# Sequence changes in a minibinder against the probable Fe(2+)-trafficking protein

The target is the probable Fe(2+)-trafficking protein.

Target sequence: MVRSVKCIRLGCEAEGLDFPPYPGELGKRIFDNVSKEAWSQWIKHQTMLVNEMRLNLADIKARKYLASQMEAYFFGEGADQPAGYIPPDK

Starting binder sequence: SLRLVRRILRRALRRMRRRMSRRAFRIARRLARKFLRLWRRRYRRAPNVSFNDVLLYFMNEEEDSDYPKARIAFFNEVKRVADKASQ

Predicted structure:
Amino acid sequence: MVRSVKCIRLGCEAEGLDFPPYPGELGKRIFDNVSKEAWSQWIKHQTMLVNEMRLNLADIKARKYLASQMEAYFFGEGADQPAGYIPPDK
Amino acid sequence: SLRLVRRILRRALRRMRRRMSRRAFRIARRLARKFLRLWRRRYRRAPNVSFNDVLLYFMNEEEDSDYPKARIAFFNEVKRVADKASQ
């Protein structure tokens, strides 16, 4: 049986994640409210941030920055966009 | 697969052994065992689980910080070896 969530990012019911993807309360919040599809979209965005800003994931400051971006992406006003990035039209 | 993950960990530990103290290396070995245990548990439930997602979860989980250098070295080497293995 596939677990379903009301995905806050997609605005509809969708297949939920198999596990909390992040520890603690933020991870639980994502697990309860974010679909596999929305998580995949975030992972693409995170990869872009890492590459464009040359973030070192071994660095705790970089991981904390990405955690704050993740929270903003799903539950806030949106994640940062690197310099020179032009968002696509809707 | 479990075989690939064990190979990644073994290669990373071999490289770290030459670059750190015996005490720090013991910590790195313990981290590798904990990571493998977590990965196996998740892989058993969801065989499509991403190696990189599990690694990042592992690194963000609160753990003993007595040897932060060993944790940093572990993450860097494992990620480096894993990225090479995917090429």
């Amino acid at each position: 049986m596939v677990r379903s969530v009301k995905c806050i990012r997609l605005g509809c019911e969708a297949e939920g994640l198999d596990f909390p993807p992040y520890p603690g309360e933020l991870g639980k919040r994502i697990f309860d409210n974010v679909s596999k599809e929305a998580w995949s979209q975030w992972i693409k965005h995170q990869t872009m941030l890492v590459n464009e800003m040359r973030l070192n994931l071994a660095d705790i400051k970089a991981r904390k920055y990405l955690a704050s971006q993740m929270e903003a992406y799903f539950f806030g006003e949106g994640a940062d966009q690197p310099a020179g990035y032009i968002p696509p039209d809707k | 697969s479990l075989r690939l993950v064990r190979r990644i960990l073994r290669r990373a530990l071999r490289r770290m052994r030459r670059r750190m103290s015996r005490r720090a290396f013991r910590i790195a070995r313990r981290l590798a065992r904990k990571f493998l245990r977590l990965w196996r548990r998740r892989y058993r439930r969801a065989p499509n689980v991403s190696f990189n997602d599990v690694l990042l979860y592992f690194m963000n989980e609160e753990e003993d910080s007595d040897y932060p250098k060993a944790r940093i070295a572990f993450f860097n080497e494992v990620k480096r070896v894993a990225d090479k293995a995917s090429q």

All structures and outcomes described here are computed predictions, and none has been checked by measurement.

## 1. Positions 46, 53 and 60

The starting binder is the first template, and this variant changes its alanine 46 to asparagine, aspartate 53 to isoleucine and asparagine 60 to aspartate. Ala46 rests against target Asp18 and Phe19, and Asp53 grazes target Trp39 and Ile43. Asn60 contacts target Tyr22 and Pro23 and hydrogen-bonds to Arg63.

Against the target, this variant is predicted to perform far worse than the template. No reliable bound arrangement emerges, and the blame cannot be divided among the changes. All are dropped.

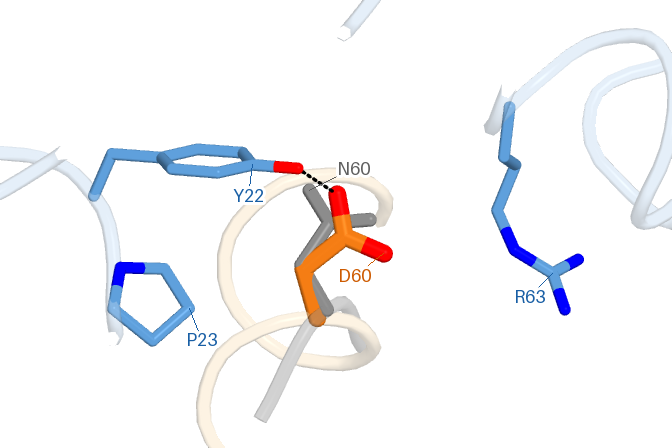
Asparagine 60 to aspartate, with the old side chain in gray, the new one in orange, and target Tyr22, Pro23 and Arg63 in blue. In every panel, a dashed line is a polar contact in that particular model; the text follows the consensus of the predictions, so the two can differ.

## 2. Positions 42, 61 and 75

Here binder arginine 42 goes to valine, glutamate 61 to isoleucine and phenylalanine 75 to methionine. Arg42 lies against target Phe19 and hydrogen-bonds to the backbone of Pro20. Glu61 touches target Pro23, and Phe75 covers target Leu57 and Ala58.

The combination seems to hurt predicted binding and is discarded. Val42 and Ile61 keep the old packing partners, but the backbone hydrogen bond disappears, Met75 finds no lasting contact, and binder Arg45 and Ala46 leave target Phe19. Any of these losses could contribute.

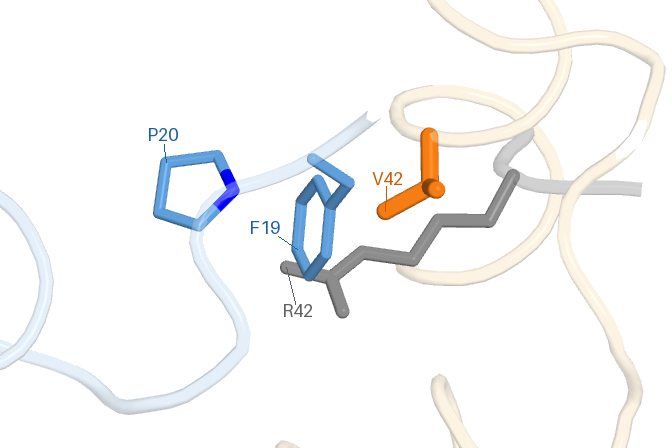
Arginine 42 to valine, beside target Phe19 and Pro20.

## 3. Position 71

In the binder's fourth helix, arginine 71 changes to leucine. The arginine sits near target Arg63, which is also positively charged.

This change makes predicted binding stronger. Leu71 has no persistent contact with the target, so the gain probably comes from removing charge repulsion. Leu71 joins the template.

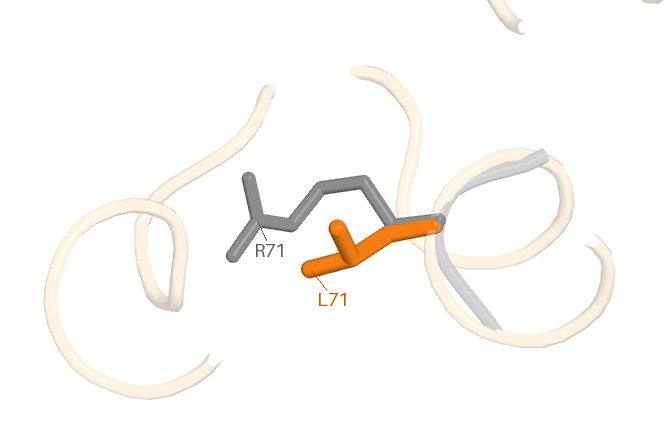
Arginine 71 to leucine, with no target residue near enough to be drawn.

## 4. Position 57

In the binder's third helix, tyrosine 57 changes to lysine. The tyrosine lies along a target loop, touching Pro20, Pro21, Tyr22 and Pro23.

The predicted effect on binding is strongly unfavorable, and the binder can no longer be placed with confidence. Aromatic rings stack well against prolines and other aromatics, and a flexible, charged lysine likely cannot replace that flat surface. Tyr57 stays.

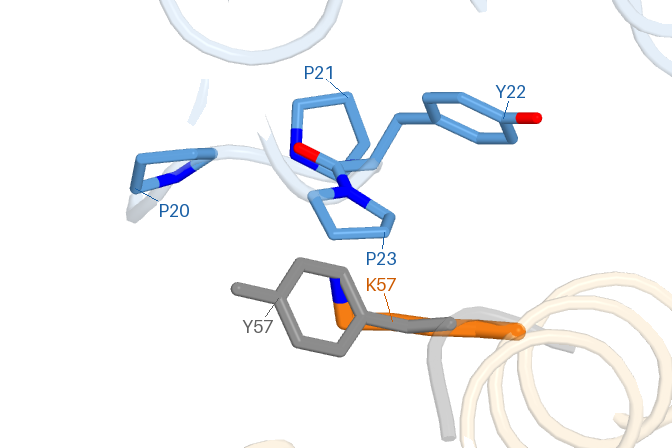
Tyrosine 57 to lysine, beside target Pro20, Pro21, Tyr22 and Pro23.

## 5. Position 42

This variant changes arginine 42 to methionine in the binder's second helix. The arginine contacts target Phe19 and donates a hydrogen bond to the Pro20 backbone.

What the change produces is essentially unaltered predicted binding. Met42 still meets target Phe19, while binder Tyr57 trades target Pro20 for Phe19. The hydrogen bond appears dispensable when a long side chain preserves the packing. The template keeps Arg42.

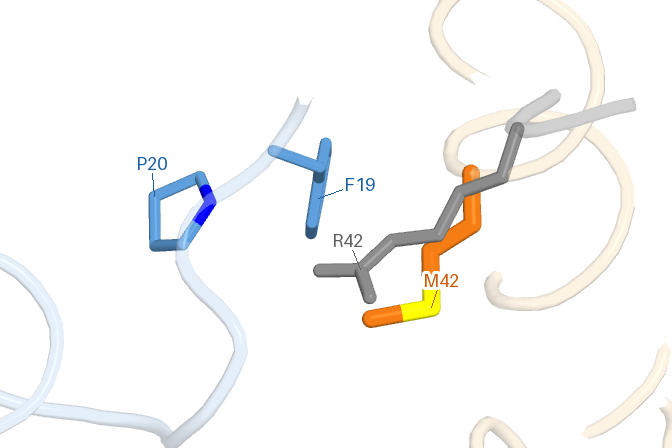
Arginine 42 to methionine, beside target Phe19 and Pro20.

## 6. Position 59

In the binder's third helix, methionine 59 changes to aspartate. The methionine leans against target Arg63.

The variant is expected to perform far worse than the template, and it yields no trustworthy complex. Aspartate might look like a natural partner for arginine, but arginine also has a hydrocarbon stem and a flat face that suit nonpolar neighbors. A short carboxylate probably loses that packing and is costly to strip of water. Met59 stays.

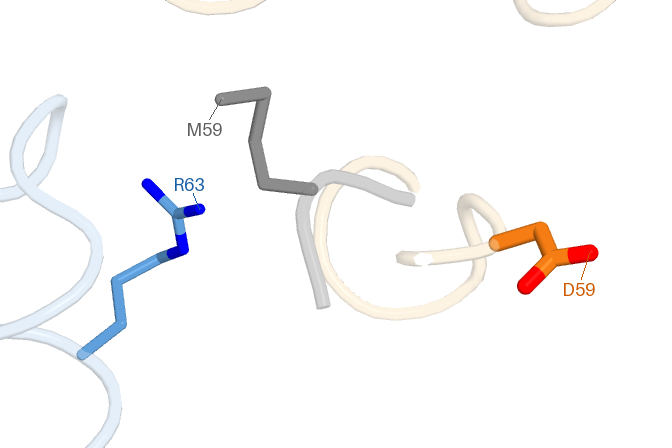
Methionine 59 to aspartate near target Arg63, with the variant laid onto the earlier design's pose.

## 7. Position 53

Also in the third helix, binder aspartate 53 changes to alanine. The aspartate makes only glancing contact with target Trp39.

This change seems to hurt predicted binding severely. Ala53 holds no stable contact, and the binder shifts: Arg42 loses its hydrogen bond to target Pro20, Tyr57 leaves that same proline, and Ala46 leaves target Asp18. Position 53 may help set the binder's orientation in a way that alanine is too small to match. The template keeps Asp53.

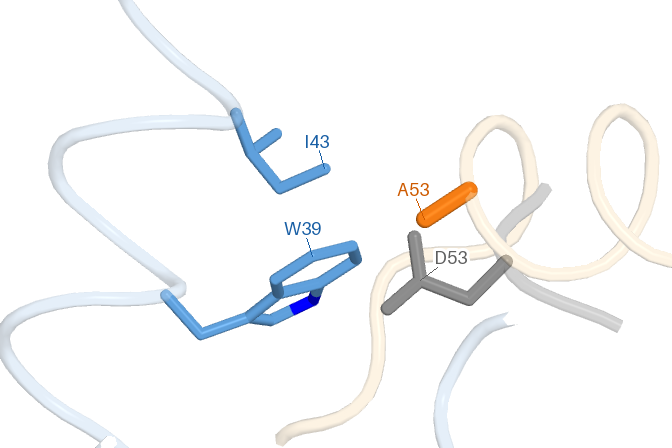
Aspartate 53 to alanine, beside target Trp39 and Ile43.

## 8. Position 72

In the binder's fourth helix, isoleucine 72 changes to glutamate. The isoleucine sits against target Ala58.

The change makes modelled binding stronger. Glu72 still touches Ala58, and it brings a negative charge close to target Asp59, which would ordinarily be a drawback. The contacts do not explain this gain. Glu72 is carried forward alongside Leu71.

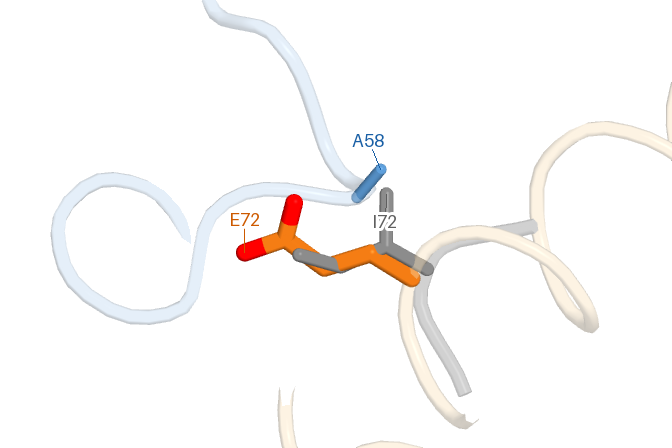
Isoleucine 72 to glutamate, beside target Ala58.

## 9. Positions 42, 56 and 71

Binder arginine 42 changes to methionine, leucine 56 to methionine and leucine 71 to phenylalanine. Arg42 engages target Phe19 and Pro20, Leu56 brushes target Gln46 and Leu57, and Leu71 now just reaches target Arg63.

The computed verdict on binding is strongly unfavorable. Met42 retains target Phe19, Met56 settles against target Leu57, and Phe71 only grazes target Arg63. Phe19 gains binder Tyr57 but loses Ala46. Since Met42 alone is neutral in variant 5, suspicion falls on the other changes or on the combination. None is kept.

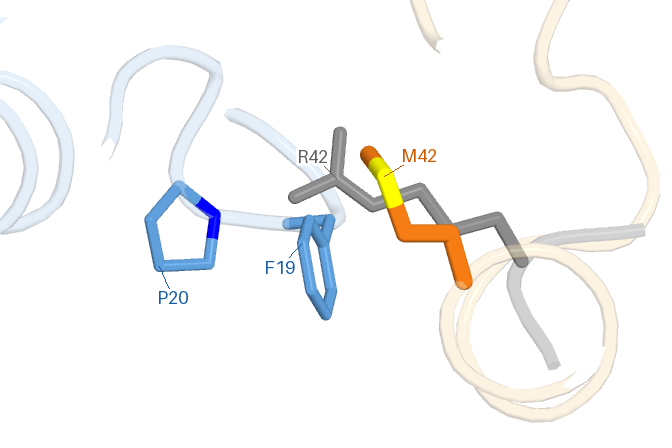
Arginine 42 to methionine, shown with target Phe19 and Pro20.

## 10. Position 63

In a binder loop, glutamate 63 changes to tyrosine. The glutamate touches target Ile60 and forms a salt bridge with target Lys64.

What this produces is weaker predicted binding. Tyr63 contacts both Ile60 and Lys64 but carries no charge, and its packing apparently fails to repay the lost salt bridge. Glu63 stays.

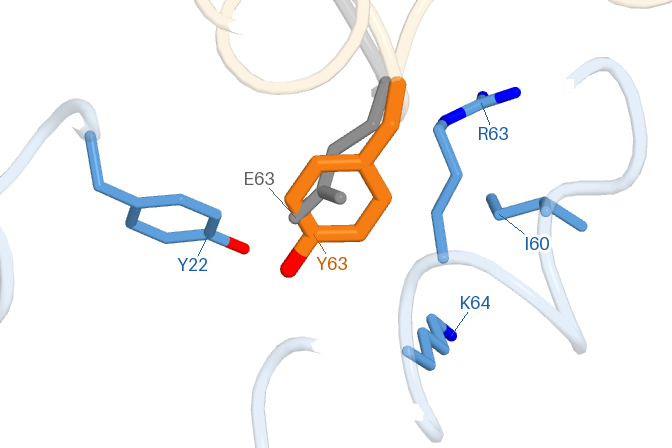
Glutamate 63 to tyrosine, among target Tyr22, Ile60, Arg63 and Lys64.

## 11. Positions 45, 53 and 76

Binder arginine 45 changes to tyrosine, aspartate 53 to asparagine and asparagine 76 to serine. Arg45 rests on target Phe19. Asp53 lightly touches target Trp39 and Ile43, and Asn76 skims target Asn56 and Ala58.

Against the target, the variant is predicted to perform far worse than the template. Tyr45 keeps no regular contact, Asn53 grazes target Ile43 and Gln46, and Ser76 grazes target Ala58. Binder Ala46 and Tyr57 lose target Asp18 and Pro20 respectively. Those losses echo variant 7 and may implicate position 53, though no change is isolated here. The template stands.

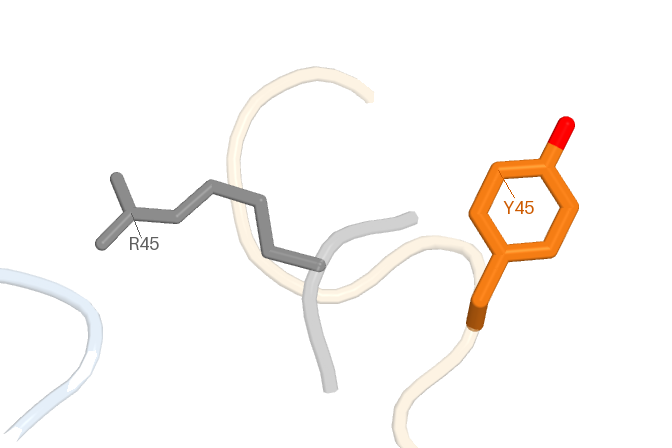
Arginine 45 to tyrosine, with the old binder laid onto the new pose and no target residue close enough to be drawn.

## 12. Positions 39, 53 and 75

Binder tryptophan 39 changes to tyrosine, aspartate 53 to glutamine and phenylalanine 75 to tyrosine. The binder's Trp39 has no consistent target contact. Asp53 just reaches the target's own Trp39 and Ile43, and Phe75 lies on target Leu57 and Ala58.

Together these changes seem to help predicted binding. Gln53 hydrogen-bonds to target Trp39 and presses against Ile43, while Tyr75 keeps the old ring's partners and Tyr39 remains unengaged. Binder Leu56 gains target Arg63, although Tyr57 loses target Pro20 and Glu63 loses target Ile60. Glutamine's longer reach is a plausible reason, but this variant alone cannot assign credit. All three changes enter the template.

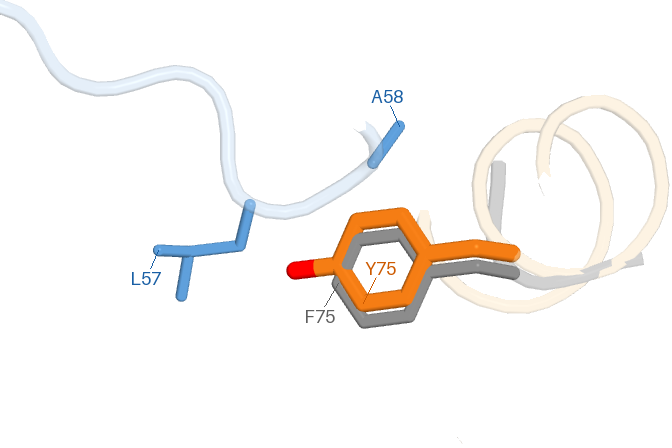
Phenylalanine 75 to tyrosine, beside target Leu57 and Ala58.

## 13. Position 45

In the binder's second helix, arginine 45 changes to valine. The arginine lies against target Phe19.

The change makes no appreciable difference to predicted binding. Val45 gives up Phe19 and only brushes target Asp18. The lost contact is probably minor, perhaps because binder Arg42 and Ala46 also cover that ring. The template keeps Arg45.

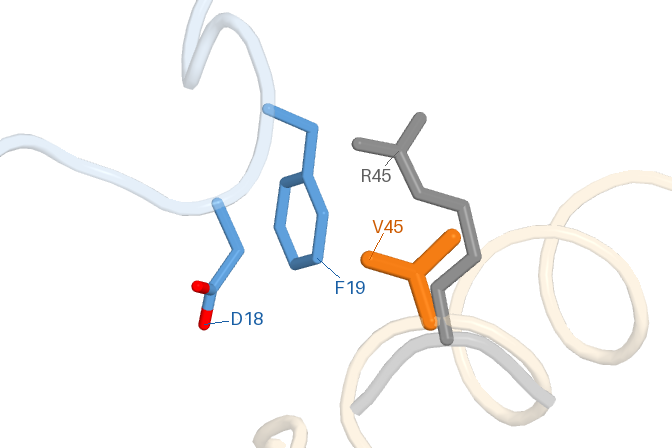
Arginine 45 to valine, beside target Asp18 and Phe19.

## 14. Position 53

This variant returns binder glutamine 53 to aspartate. The glutamine hydrogen-bonds to target Trp39 and contacts Ile43.

The predicted effect on binding is unfavorable. Asp53 scarcely reaches target Trp39. Binder Tyr57 regains target Pro20, but Leu56 loses target Arg63 and Glu63 loses its salt bridge to target Lys64. This reversal isolates a contribution from Gln53, likely because its extra methylene carries a polar group within reach of the tryptophan. Gln53 stays.

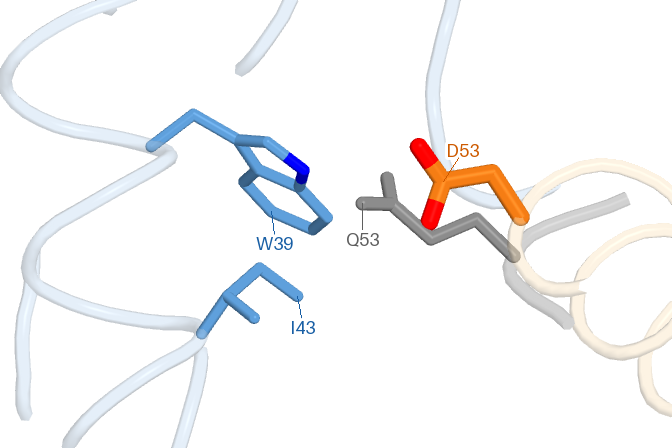
Glutamine 53 to aspartate, beside target Trp39 and Ile43.

## 15. Positions 45, 56 and 57

Binder arginine 45 changes to lysine, leucine 56 to isoleucine and tyrosine 57 to lysine. Arg45 touches target Phe19, Leu56 touches target Arg63, and Tyr57 spans target Pro21, Tyr22 and Pro23.

What these changes produce is far weaker predicted binding, with no dependable placement on the target. Lys57 alone has a similar effect in variant 4, so losing the ring is probably explanation enough. The other changes cannot be judged, and the template is unchanged.

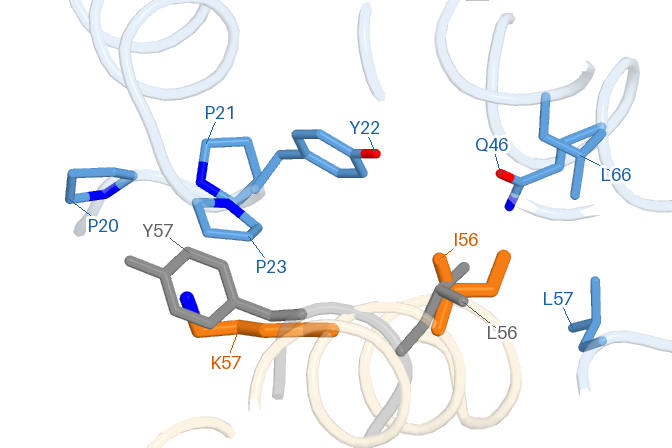
Leucine 56 to isoleucine and tyrosine 57 to lysine, with target Pro20 through Pro23, Gln46, Leu57 and Leu66.

## 16. Position 49

In the loop between the binder's second and third helices, valine 49 changes to isoleucine. The valine has no sustained contact with the target.

The variant is expected to perform on par with the template. The slightly larger Ile49 reaches target Phe19, but further packing on this already covered ring appears to add little. Val49 stays.

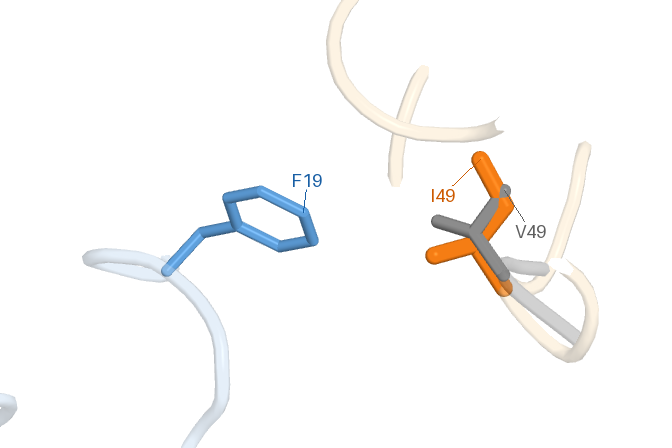
Valine 49 to isoleucine, beside target Phe19.

## 17. Position 42

Binder arginine 42 changes to proline. From the second helix, the arginine contacts target Phe19 and hydrogen-bonds to the Pro20 backbone.

This change seems to hurt predicted binding. Pro42 only skims Phe19, and binder Gln53 loses its hydrogen bond to target Trp39, although Leu56 gains target Leu57. Methionine is tolerated here without a hydrogen bond to Pro20, so the likelier causes are reduced packing and proline's tendency to distort helices. Arg42 stays.

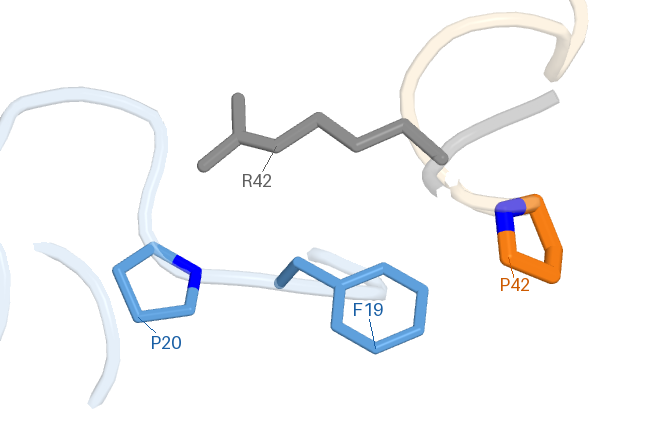
Arginine 42 to proline, beside target Phe19 and Pro20.

## What the target wants from a binder

The best design is variant 12, which has a confidently modelled interface and is predicted to bind far better than the start. It carries tryptophan 39 to tyrosine, aspartate 53 to glutamine, arginine 71 to leucine, isoleucine 72 to glutamate and phenylalanine 75 to tyrosine.

Final binder sequence: SLRLVRRILRRALRRMRRRMSRRAFRIARRLARKFLRLYRRRYRRAPNVSFNQVLLYFMNEEEDSDYPKALEAFYNEVKRVADKASQ

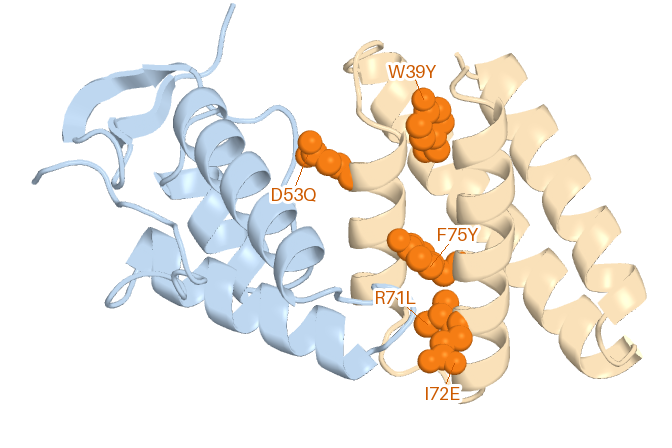
The final complex, with the target in pale blue, the binder in pale orange, and side chains that differ from the start as orange spheres.

The predictions favor an interface built on the binder's third helix: an aromatic ring at 57 against the target's proline-rich loop, a long nonpolar side chain at 59 against target Arg63, and glutamine at 53 reaching target Trp39 and Ile43.

Around this core, they favor a long side chain at 42 over target Phe19, an acid at 63 opposite target Lys64, and leucine over arginine at 71. Glutamate is preferred to isoleucine at 72 for unclear reasons. An aromatic ring at 75 maintains contact with target Leu57 and Ala58, though that position is never changed alone. Binder positions 45 and 49 tolerate the single changes tried.

The choices to avoid, by these predictions, are lysine at 57, aspartate at 59, alanine or a return to aspartate at 53, proline at 42, tyrosine at 63, and a positive charge at 71 beside target Arg63.